The target is a stress-response A/B barrel domain-containing protein.

Target sequence: MSANLSASLRHVVLFAFKDAAGADEIDAIASDFATLKNAIPAVAGFEWGTNVSPEGLNQGFTHCFTLSFRSVEDRDAYLVHPEHQRFVSTLGGLLEKSLVIDYWAQEE

Starting nanobody, numbered sequentially rather than by an antibody scheme: QVQLVESGGGLVRTGGSLRLSCAASGSISEDTAMKWYRQAPGLQREWIATIGYEDLVRYASSVEGRFTGSRENEETVYLYLNNLEPEDTAVYYCEVFIPEENEDYWGQGTQVTVSS

In silico complex, binder last:
């Protein structure tokens, strides 16, 4: 039994930004996303990074954020939380596209 | 639908100050971030500041320390422009994104001109 089983619901978010989105604004968005882990109790884990894959298969996605939740109820509470809504409002005209996958982590 | 109206632009001398305001109407809440951008002639639109909940404000590096954003209420934000220089000459716009509508709304802009 590992601690990962208690927070094994992953919420993975990939962002591709429009060419017009400036580096300062993109950095501010990543910092704002990172604050949600402290502002929203439902978030059990959080990490992020930028693409370093050499294969050229990232399809324009440059930023990846991975959140962990203990339950579907916690993930749902996160999605409707006022702090999450404020963050989403900052993304608007900057995203070319986003990709979101939720899954239960599999361990060996 | 949201409508945005900027005001407070004008002509000022180098070193001067202005207060810009943006008033929103329609379905907007204090959870909705309001942003400031500017566009100088011949340049791309530049992000200046994001004004969020509880006076959380982010600034572009080009204006940090000189510009100050604040939020009066869910519908009104200000941008205080201090120590203005000629390179700050631009049309200043406010913007909101409404996630429920998947829509960006922009004001008409207010002109700021800084003379040397």
């Amino acid at each position: 039994m590992s601690a990962n089983l208690s927070a094994s619901l992953r919420h993975v978010v990939l962002f591709a930004f429009k060419d017009a989105a400036g580096a300062d604004e993109i950095d501010a968005i990543a910092s704002d996303f990172a604050t949600l882990k402290n502002a929203i109790p439902a978030v059990a884990g959080f990490e992020w990074g930028t693409n370093v894959s050499p294969e050229g298969l990232n399809q324009g996605f440059t930023h990846c954020f991975t959140l962990s939740f203990r339950s579907v109820e916690d993930r749902d509470a996160y999605l409707v939380h006022p702090e999450h809504q404020r963050f989403v409002s900052t993304l608007g005209g900057l995203l070319e596209k986003s990709l979101v996958i939720d899954y239960w982590a599999q361990e060996e | 639908q949201v409508q945005l109206v900027e005001s407070g632009g004008g002509l000022v001398r180098t070193g001067g100050s202005l207060r810009l305001s943006c008033a929103a109407s329609g379905s907007i809440s204090e959870d909705t971030a309001m942003k400031w951008y500017r566009q100088a002639p011949g340049l791309q639109r530049e992000w200046i500041a994001t004004i969020g909940y509880e006076d959380l404000v982010r600034y572009a590096s080009s204006v940090e320390g000189r510009f100050t954003g604040s939020r009066e209420n869910e519908e009104t934000v200000y941008l205080y422009l201090n120590n203005l220089e000629p390179e700050d000459t631009a049309v200043y716009y406010c913007e909101v994104f409404i996630p429920e509508e998947n829509e960006d709304y922009w004001g008409q802009g207010t002109q700021v001109t800084v003379s040397s």

All structures and binding effects described here are computed, and none has been measured.

## Design 1

The binder receives two mutations, Ala33 to Leu in CDR1 and Arg58 to Tyr in CDR2. The Ala33 backbone hydrogen-bonds to target Ser89, while Arg58 rests on target Ala28 and forms a salt bridge with target Asp32. The design scores far below the start, and no reliable binding pose emerges. Tyrosine cannot supply the charge for that bridge, a plausible cost, though the bulkier leucine may contribute.

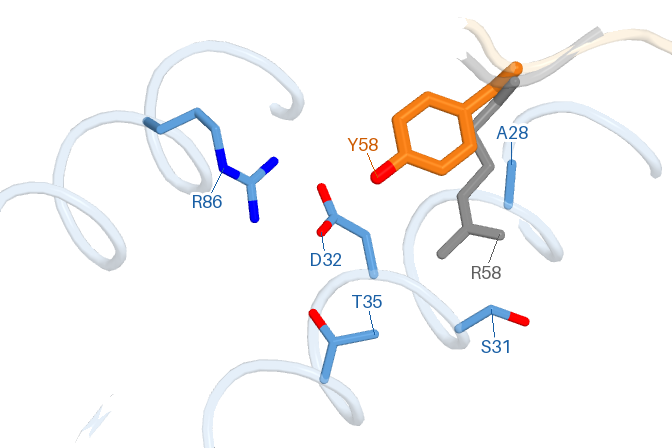
Arg58 to Tyr near target Ala28 and Asp32, with the old side chain gray, the new one orange and target residues blue. Each close-up shows one of several predicted models, with close polar atoms joined by dashes; the text follows the consensus of the predictions, so the two can differ.

## Design 2

Binder Asp31, which lies against target Pro82, becomes Trp, and Ala33 becomes Thr. The modelled interaction gets weaker. Thr33 hydrogen-bonds to target Ser89 and meets Thr90, but Trp31 only grazes Ser89. In the binder's CDR3, Phe97 loses target Ser89 and Pro99 loses both Val88 and Ser89, suggesting that added bulk in CDR1 unsettles the neighbouring loop.

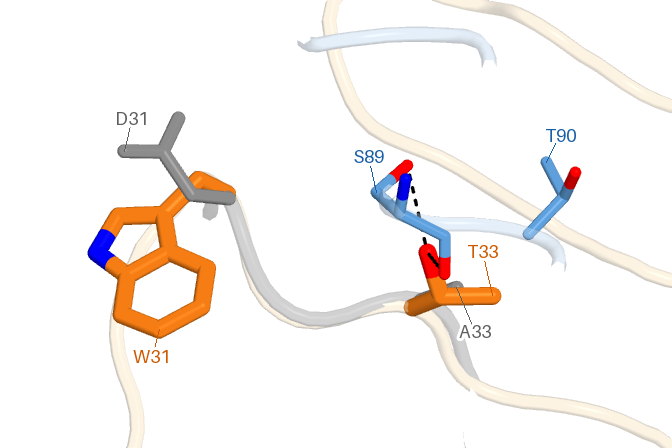
Asp31 to Trp and Ala33 to Thr by target Ser89 and Thr90, with the old binder overlaid on the new pose.

## Design 3

The single mutation Asp104 to Tyr replaces a CDR3 residue that hydrogen-bonds to the backbone of target Gly93. It is predicted to be damaging. The ring lies against Gly93, but the hydrogen bond is gone. Exposed backbone here seems better served by a short polar partner than by aromatic surface.

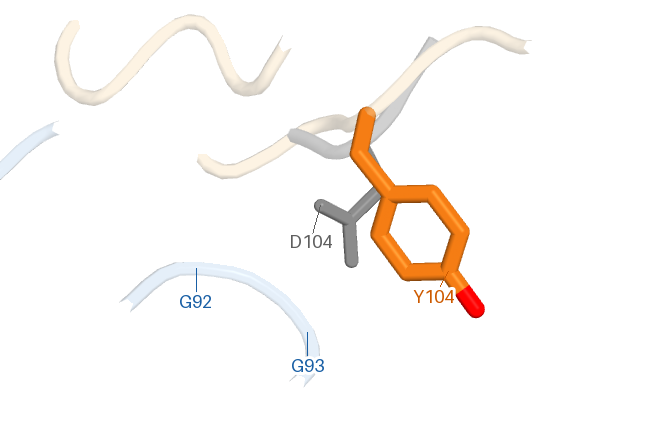
Asp104 to Tyr beside target Gly92 and Gly93.

## Design 4

The binder takes Ala33 to Leu, Tyr53 to Ile, Glu95 to Gly and Asp104 to Glu. Tyr53 leans on target Arg86, Glu95 brushes Gly93, and the other two make the hydrogen bonds already described. This design scores below the start. Leu33 reaches target Arg86 and Thr90, but Ile53 and Gly95 find no lasting partner. Glu104 keeps the charge without the hydrogen bond, so length may matter there.

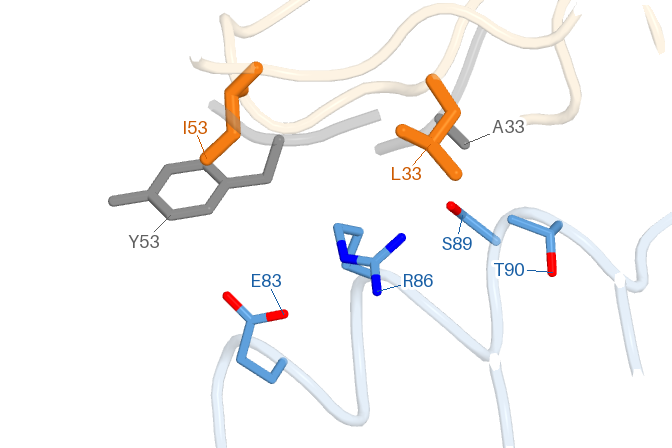
Ala33 to Leu and Tyr53 to Ile near target Arg86, Ser89 and Thr90.

## Design 5

Thr32 to Ser and Lys35 to His both alter the binder's CDR1. Thr32 just reaches target Ser89. Lys35 forms a salt bridge with target Glu25, sits against Thr90 and hydrogen-bonds to its backbone. The modelled interaction gets much weaker, with no dependable pose. Histidine, shorter and mostly uncharged, probably cannot link these two target helices as lysine does.

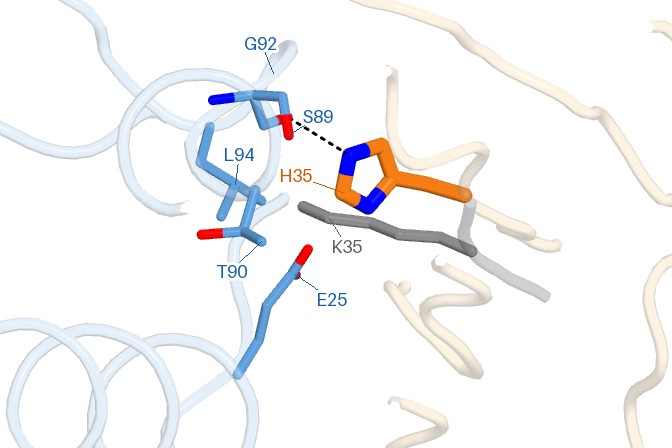
Lys35 to His near target Glu25 and Thr90.

## Design 6

Binder Lys35 to Arg, at the link between target Glu25 and Thr90, is paired with Tyr53 to Ile, beside target Arg86. The pair is predicted to be damaging. Arg35 keeps the salt bridge, bonds to the backbone of target Thr90 and Gly92, and touches Leu94, while Ile53 stays on Arg86. However, the binder shifts: its Phe97 moves from target Ser89 to Gly93, Ala33 loses its hydrogen bond, and Tyr37 no longer packs against target Glu25. Arginine's larger head may cause the displacement.

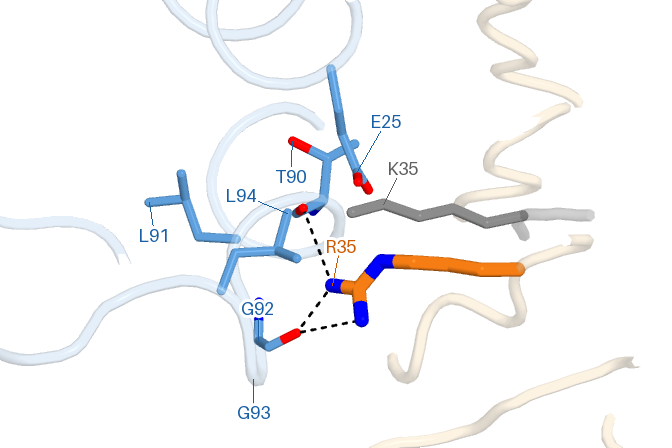
Lys35 to Arg among target Glu25, Thr90, Gly92 and Leu94.

## Design 7

The binder mutations are Thr32 to Leu, where contact with target Ser89 is marginal, and Tyr53 to Pro, where the ring rests on target Arg86. The modelled interaction gets stronger, and both are carried forward in the best design so far. Leu32 settles against Ser89, and Pro53 retains contact with Arg86. Leucine's longer reach may fill a gap and proline may stiffen CDR2, but their effects cannot be separated.

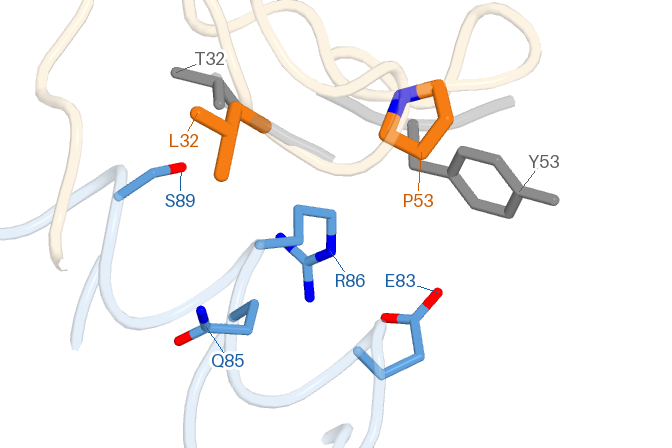
Tyr53 to Pro and Thr32 to Leu by target Arg86 and Ser89.

## Design 8

This design combines binder Asp31 to Glu, Leu56 to Met, Phe97 to Ile and Asp104 to Asn. The original residues touch target Pro82, Arg86, Ser89 with Gly92, and the Gly93 backbone, respectively. It scores far below the best design so far and yields no trustworthy pose. Each exchange looks conservative, but disturbing all three loops together may remove too much support.

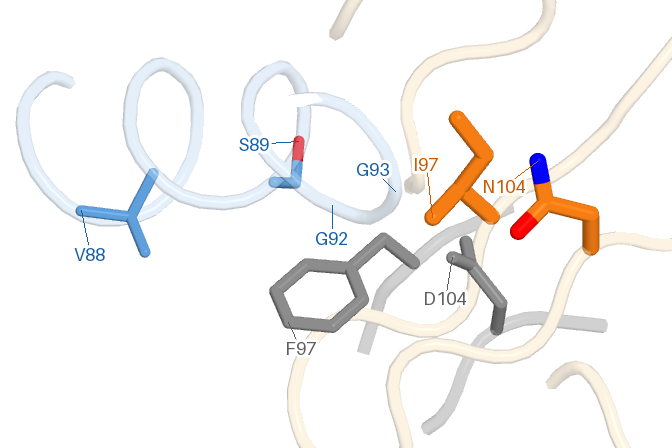
Phe97 to Ile and Asp104 to Asn near target Ser89, Gly92 and Gly93.

## Design 9

In the binder, Asp31 becomes Met, Ala33 Pro, Pro53 Glu and Arg58 Ser, replacing partners of target Pro82, Ser89, Arg86 and Asp32. The set is predicted to be highly damaging. Pro33 touches target Arg86, Ser89 and Thr90, but Met31 has no steady partner and binder Leu32 leaves Ser89. Ser58 gives up the salt bridge, and Glu53 comes close to target Glu83. Lost attraction and new repulsion probably compound each other.

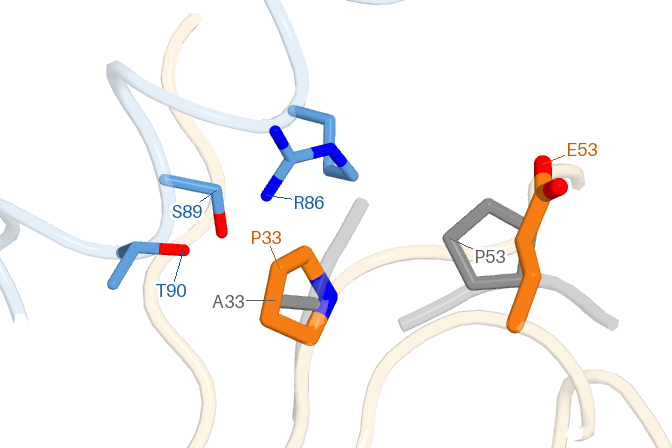
Ala33 to Pro and Pro53 to Glu by target Arg86, Ser89 and Thr90.

## Design 10

The binder receives Leu32 to Asp, Gly52 to Asn, Phe97 to Leu and Asp104 to Thr. Leu32 and Phe97 share target Ser89, Gly52 skims Arg86, and Asp104 bonds to Gly93. The modelled interaction gets weaker. Binder Asp32 and Asn52 gain hydrogen bonds to target Gln85 and Arg86, and Leu97 keeps the phenylalanine's partners. Yet Thr104 makes no hydrogen bond, and binder Leu56 leaves Arg86. New polar bonds may barely repay the cost of displacing water.

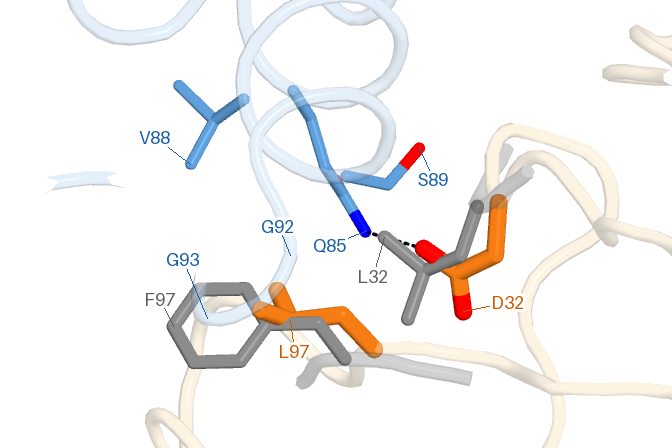
Phe97 to Leu and Leu32 to Asp near target Gln85, Ser89 and Gly92.

## Design 11

Binder Leu32 to Ser, Lys35 to Ala, Pro99 to Phe and Asp104 to Tyr come together. Leu32 and Pro99 cover target Ser89, Pro99 also meets Val88, Lys35 pairs with Glu25, and Asp104 bonds to Gly93. The design scores far below the best design so far, without a credible pose. Losing the lysine bridge is a likely contributor, and Tyr104 has already scored poorly alone.

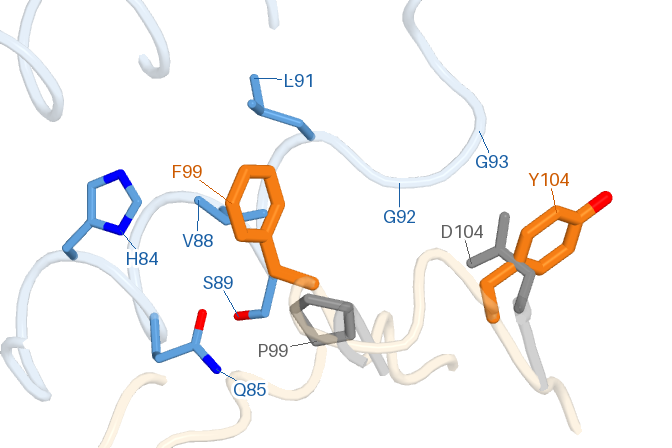
Pro99 to Phe and Asp104 to Tyr near target Val88, Ser89 and Gly93, overlaid on the earlier design's pose.

## Design 12

Leu32 to Ser shortens a binder contact with target Ser89, and Asp104 to Lys reverses the charge beside target Gly93. The modelled interaction gets much weaker. Ser32 hardly reaches Ser89, and Lys104 touches Gly93 without a hydrogen bond. Binder Ala33 gains packing on Ser89, but Phe97 trades Ser89 for Gly93 and Pro99 loses both partners. CDR3 appears to slip along the helix.

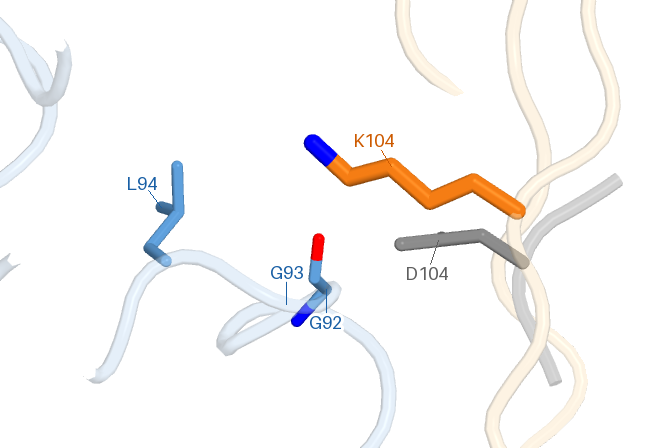
Asp104 to Lys near target Gly92, Gly93 and Leu94.

## Design 13

Binder Leu56, a CDR2 residue lying against target Arg86, becomes Thr. The mutation is predicted to be tolerated, scoring about level with the best design so far, which is retained. Threonine makes only glancing contact with Arg86, so leucine's packing there probably contributes little.

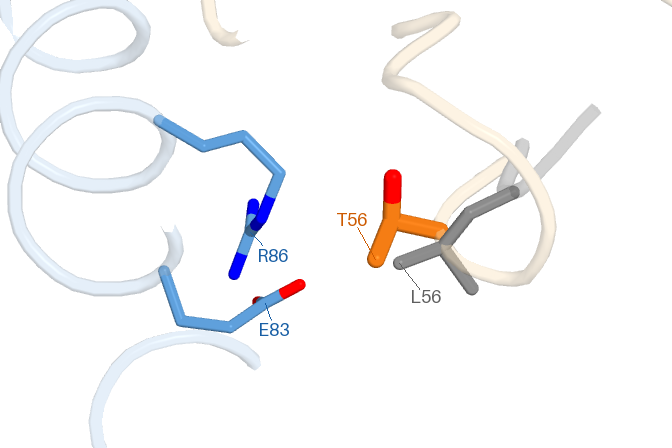
Leu56 to Thr by target Glu83 and Arg86.

## Design 14

The binder mutations are Asp31 to Ser, Leu32 to Asn, Pro53 to Glu and Leu56 to Tyr. The first two residues contact target Pro82 and Ser89, and the others Arg86. The design scores below the best design so far. Tyr56 hydrogen-bonds to target Asp32 and Arg86, and the Ser31 backbone to Ser89. But Asn32 and Glu53 scarcely engage, and binder Phe97 and Pro99 both leave Ser89. Again, extra hydrogen bonds seem not to offset lost packing.

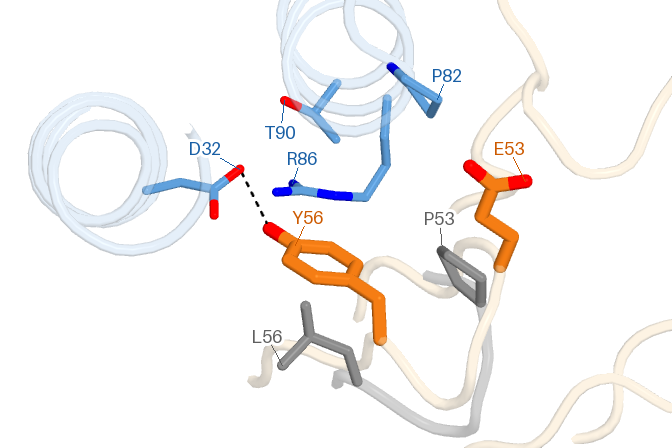
Leu56 to Tyr and Pro53 to Glu near target Asp32 and Arg86.

## Design 15

The binder's CDR2 takes Pro53 to Thr, Glu54 to Gly, Leu56 to Thr and Val57 to Ile. Pro53 and Leu56 flank target Arg86, while the other two have no stable contact. The combination is predicted to be advantageous and becomes the best design so far. Thr56 rests on Arg86, Thr53 brushes target Glu83 and Arg86, and Gly54 and Ile57 stay unengaged. These contacts do not explain the gain. Since Thr56 alone is neutral, altered loop shape or reduced negative charge may be responsible.

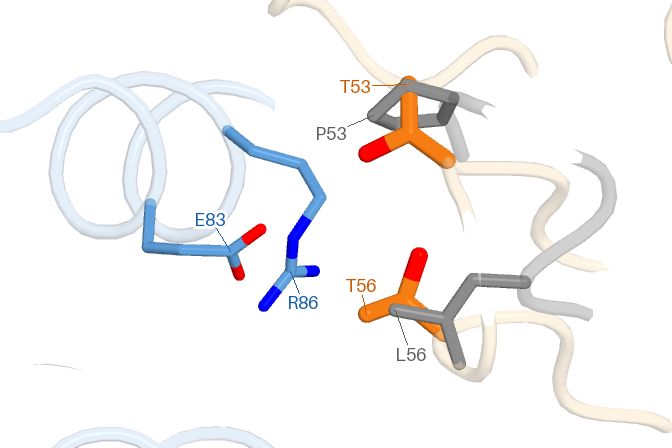
Leu56 to Thr and Pro53 to Thr beside target Glu83 and Arg86.

## Design 16

Binder Lys35 to Glu reverses the charge facing target Glu25, and Phe97 to Lys replaces the ring covering target Ser89 and Gly92. The modelled interaction gets far weaker, and no convincing pose remains. Glu35 would be expected to repel Glu25, while Lys97 would bring charge to an uncharged patch.

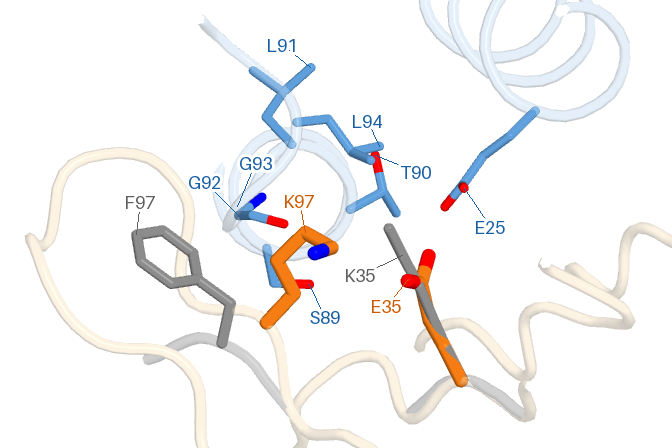
Lys35 to Glu and Phe97 to Lys near target Glu25, Ser89 and Gly92, overlaid on the earlier design's pose.

## Design 17

Binder Thr53, lightly touching target Glu83 and Arg86, becomes Ile, and Pro99, seated on target Val88 and Ser89, becomes Ala. This scores below the best design so far. Ile53 packs against Arg86, but Ala99 only skims Val88, and binder Leu32 and Thr56 lose their contacts. Proline's ring may supply both surface and loop rigidity, although isoleucine could share the responsibility.

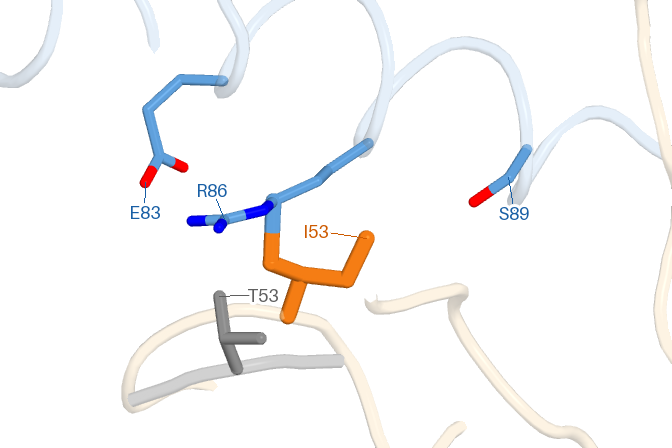
Thr53 to Ile near target Glu83, Arg86 and Ser89.

## Design 18

Binder Asp31, next to target Pro82, becomes Ile. The modelled interaction gets stronger, making this the best design so far. Ile31 itself has no persistent target contact. Instead, binder Leu32 moves from target Ser89 to Arg86, Thr50 meets Thr90, and Thr56 hydrogen-bonds to Arg86, while Ala33 loses its bond to Ser89. The benefit seems indirect, perhaps through reseating the loops.

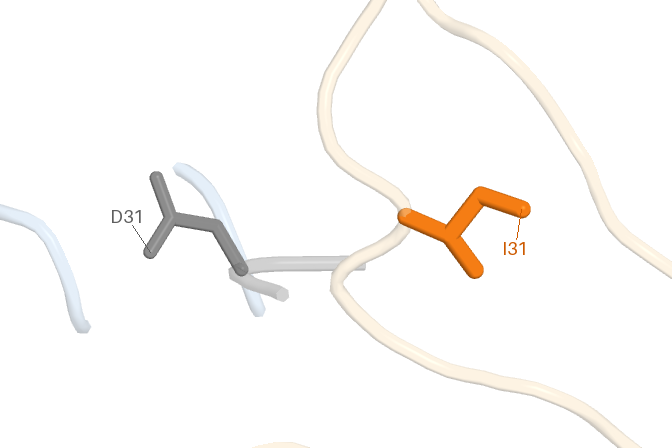
Asp31 to Ile, with the old binder overlaid on the new pose and no target residue close enough to draw.

## Design 19

Lys35 to Thr alone replaces the binder's link between target Glu25 and Thr90. It is predicted to be severely damaging. The binder adopts a different pose, in which Thr35 touches target Gly93 and bonds to its backbone. This isolated mutation supports the inference that lysine's reach and charge hold the interface in register.

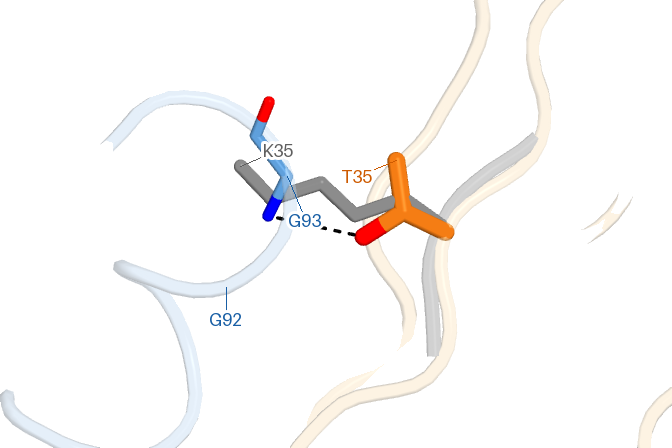
Lys35 to Thr by target Gly92 and Gly93, with the old binder overlaid on the new pose.

## What the predictions favor

Design 18 is the overall best, scoring far above the start with a confidently modelled interface. It carries Asp31 to Ile, Thr32 to Leu, Tyr53 to Thr, Glu54 to Gly, Leu56 to Thr and Val57 to Ile.

Final sequence: QVQLVESGGGLVRTGGSLRLSCAASGSISEILAMKWYRQAPGLQREWIATIGTGDTIRYASSVEGRFTGSRENEETVYLYLNNLEPEDTAVYYCEVFIPEENEDYWGQGTQVTVSS

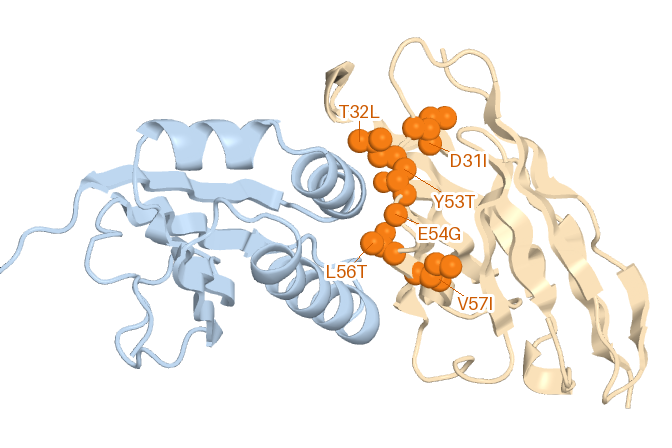
The final complex, with the target pale blue, the binder pale orange and side chains that differ from the start as orange spheres.

On the acidic helix, the predictions favor binder Lys35 opposite target Glu25, also reaching the Thr90 backbone, and binder Arg58 opposite target Asp32. Every design replacing either scores lower, though only Lys35 is tested alone. The binder's framework residues Tyr37, Trp47 and Ser61, never varied, add aromatic packing and hydrogen bonds across target Asp24, Glu25 and Ala28.

From target Gln85 to Gly93, the predictions favor close, uncharged packing by binder Leu32, Thr50, Phe97 and Pro99, with Thr56 bonding to target Arg86. Short, acidic Asp104 is worth keeping, although its hydrogen bond is not among the final contacts. The gains come from CDR1 and CDR2, including Ile at 31 and, in combination with other mutations, Pro or Thr at 53.

They disfavor losing the positive charges at binder positions 35 and 58, placing an acid near target Glu83, and trading CDR3 packing on target Val88 and Ser89 for scattered hydrogen bonds.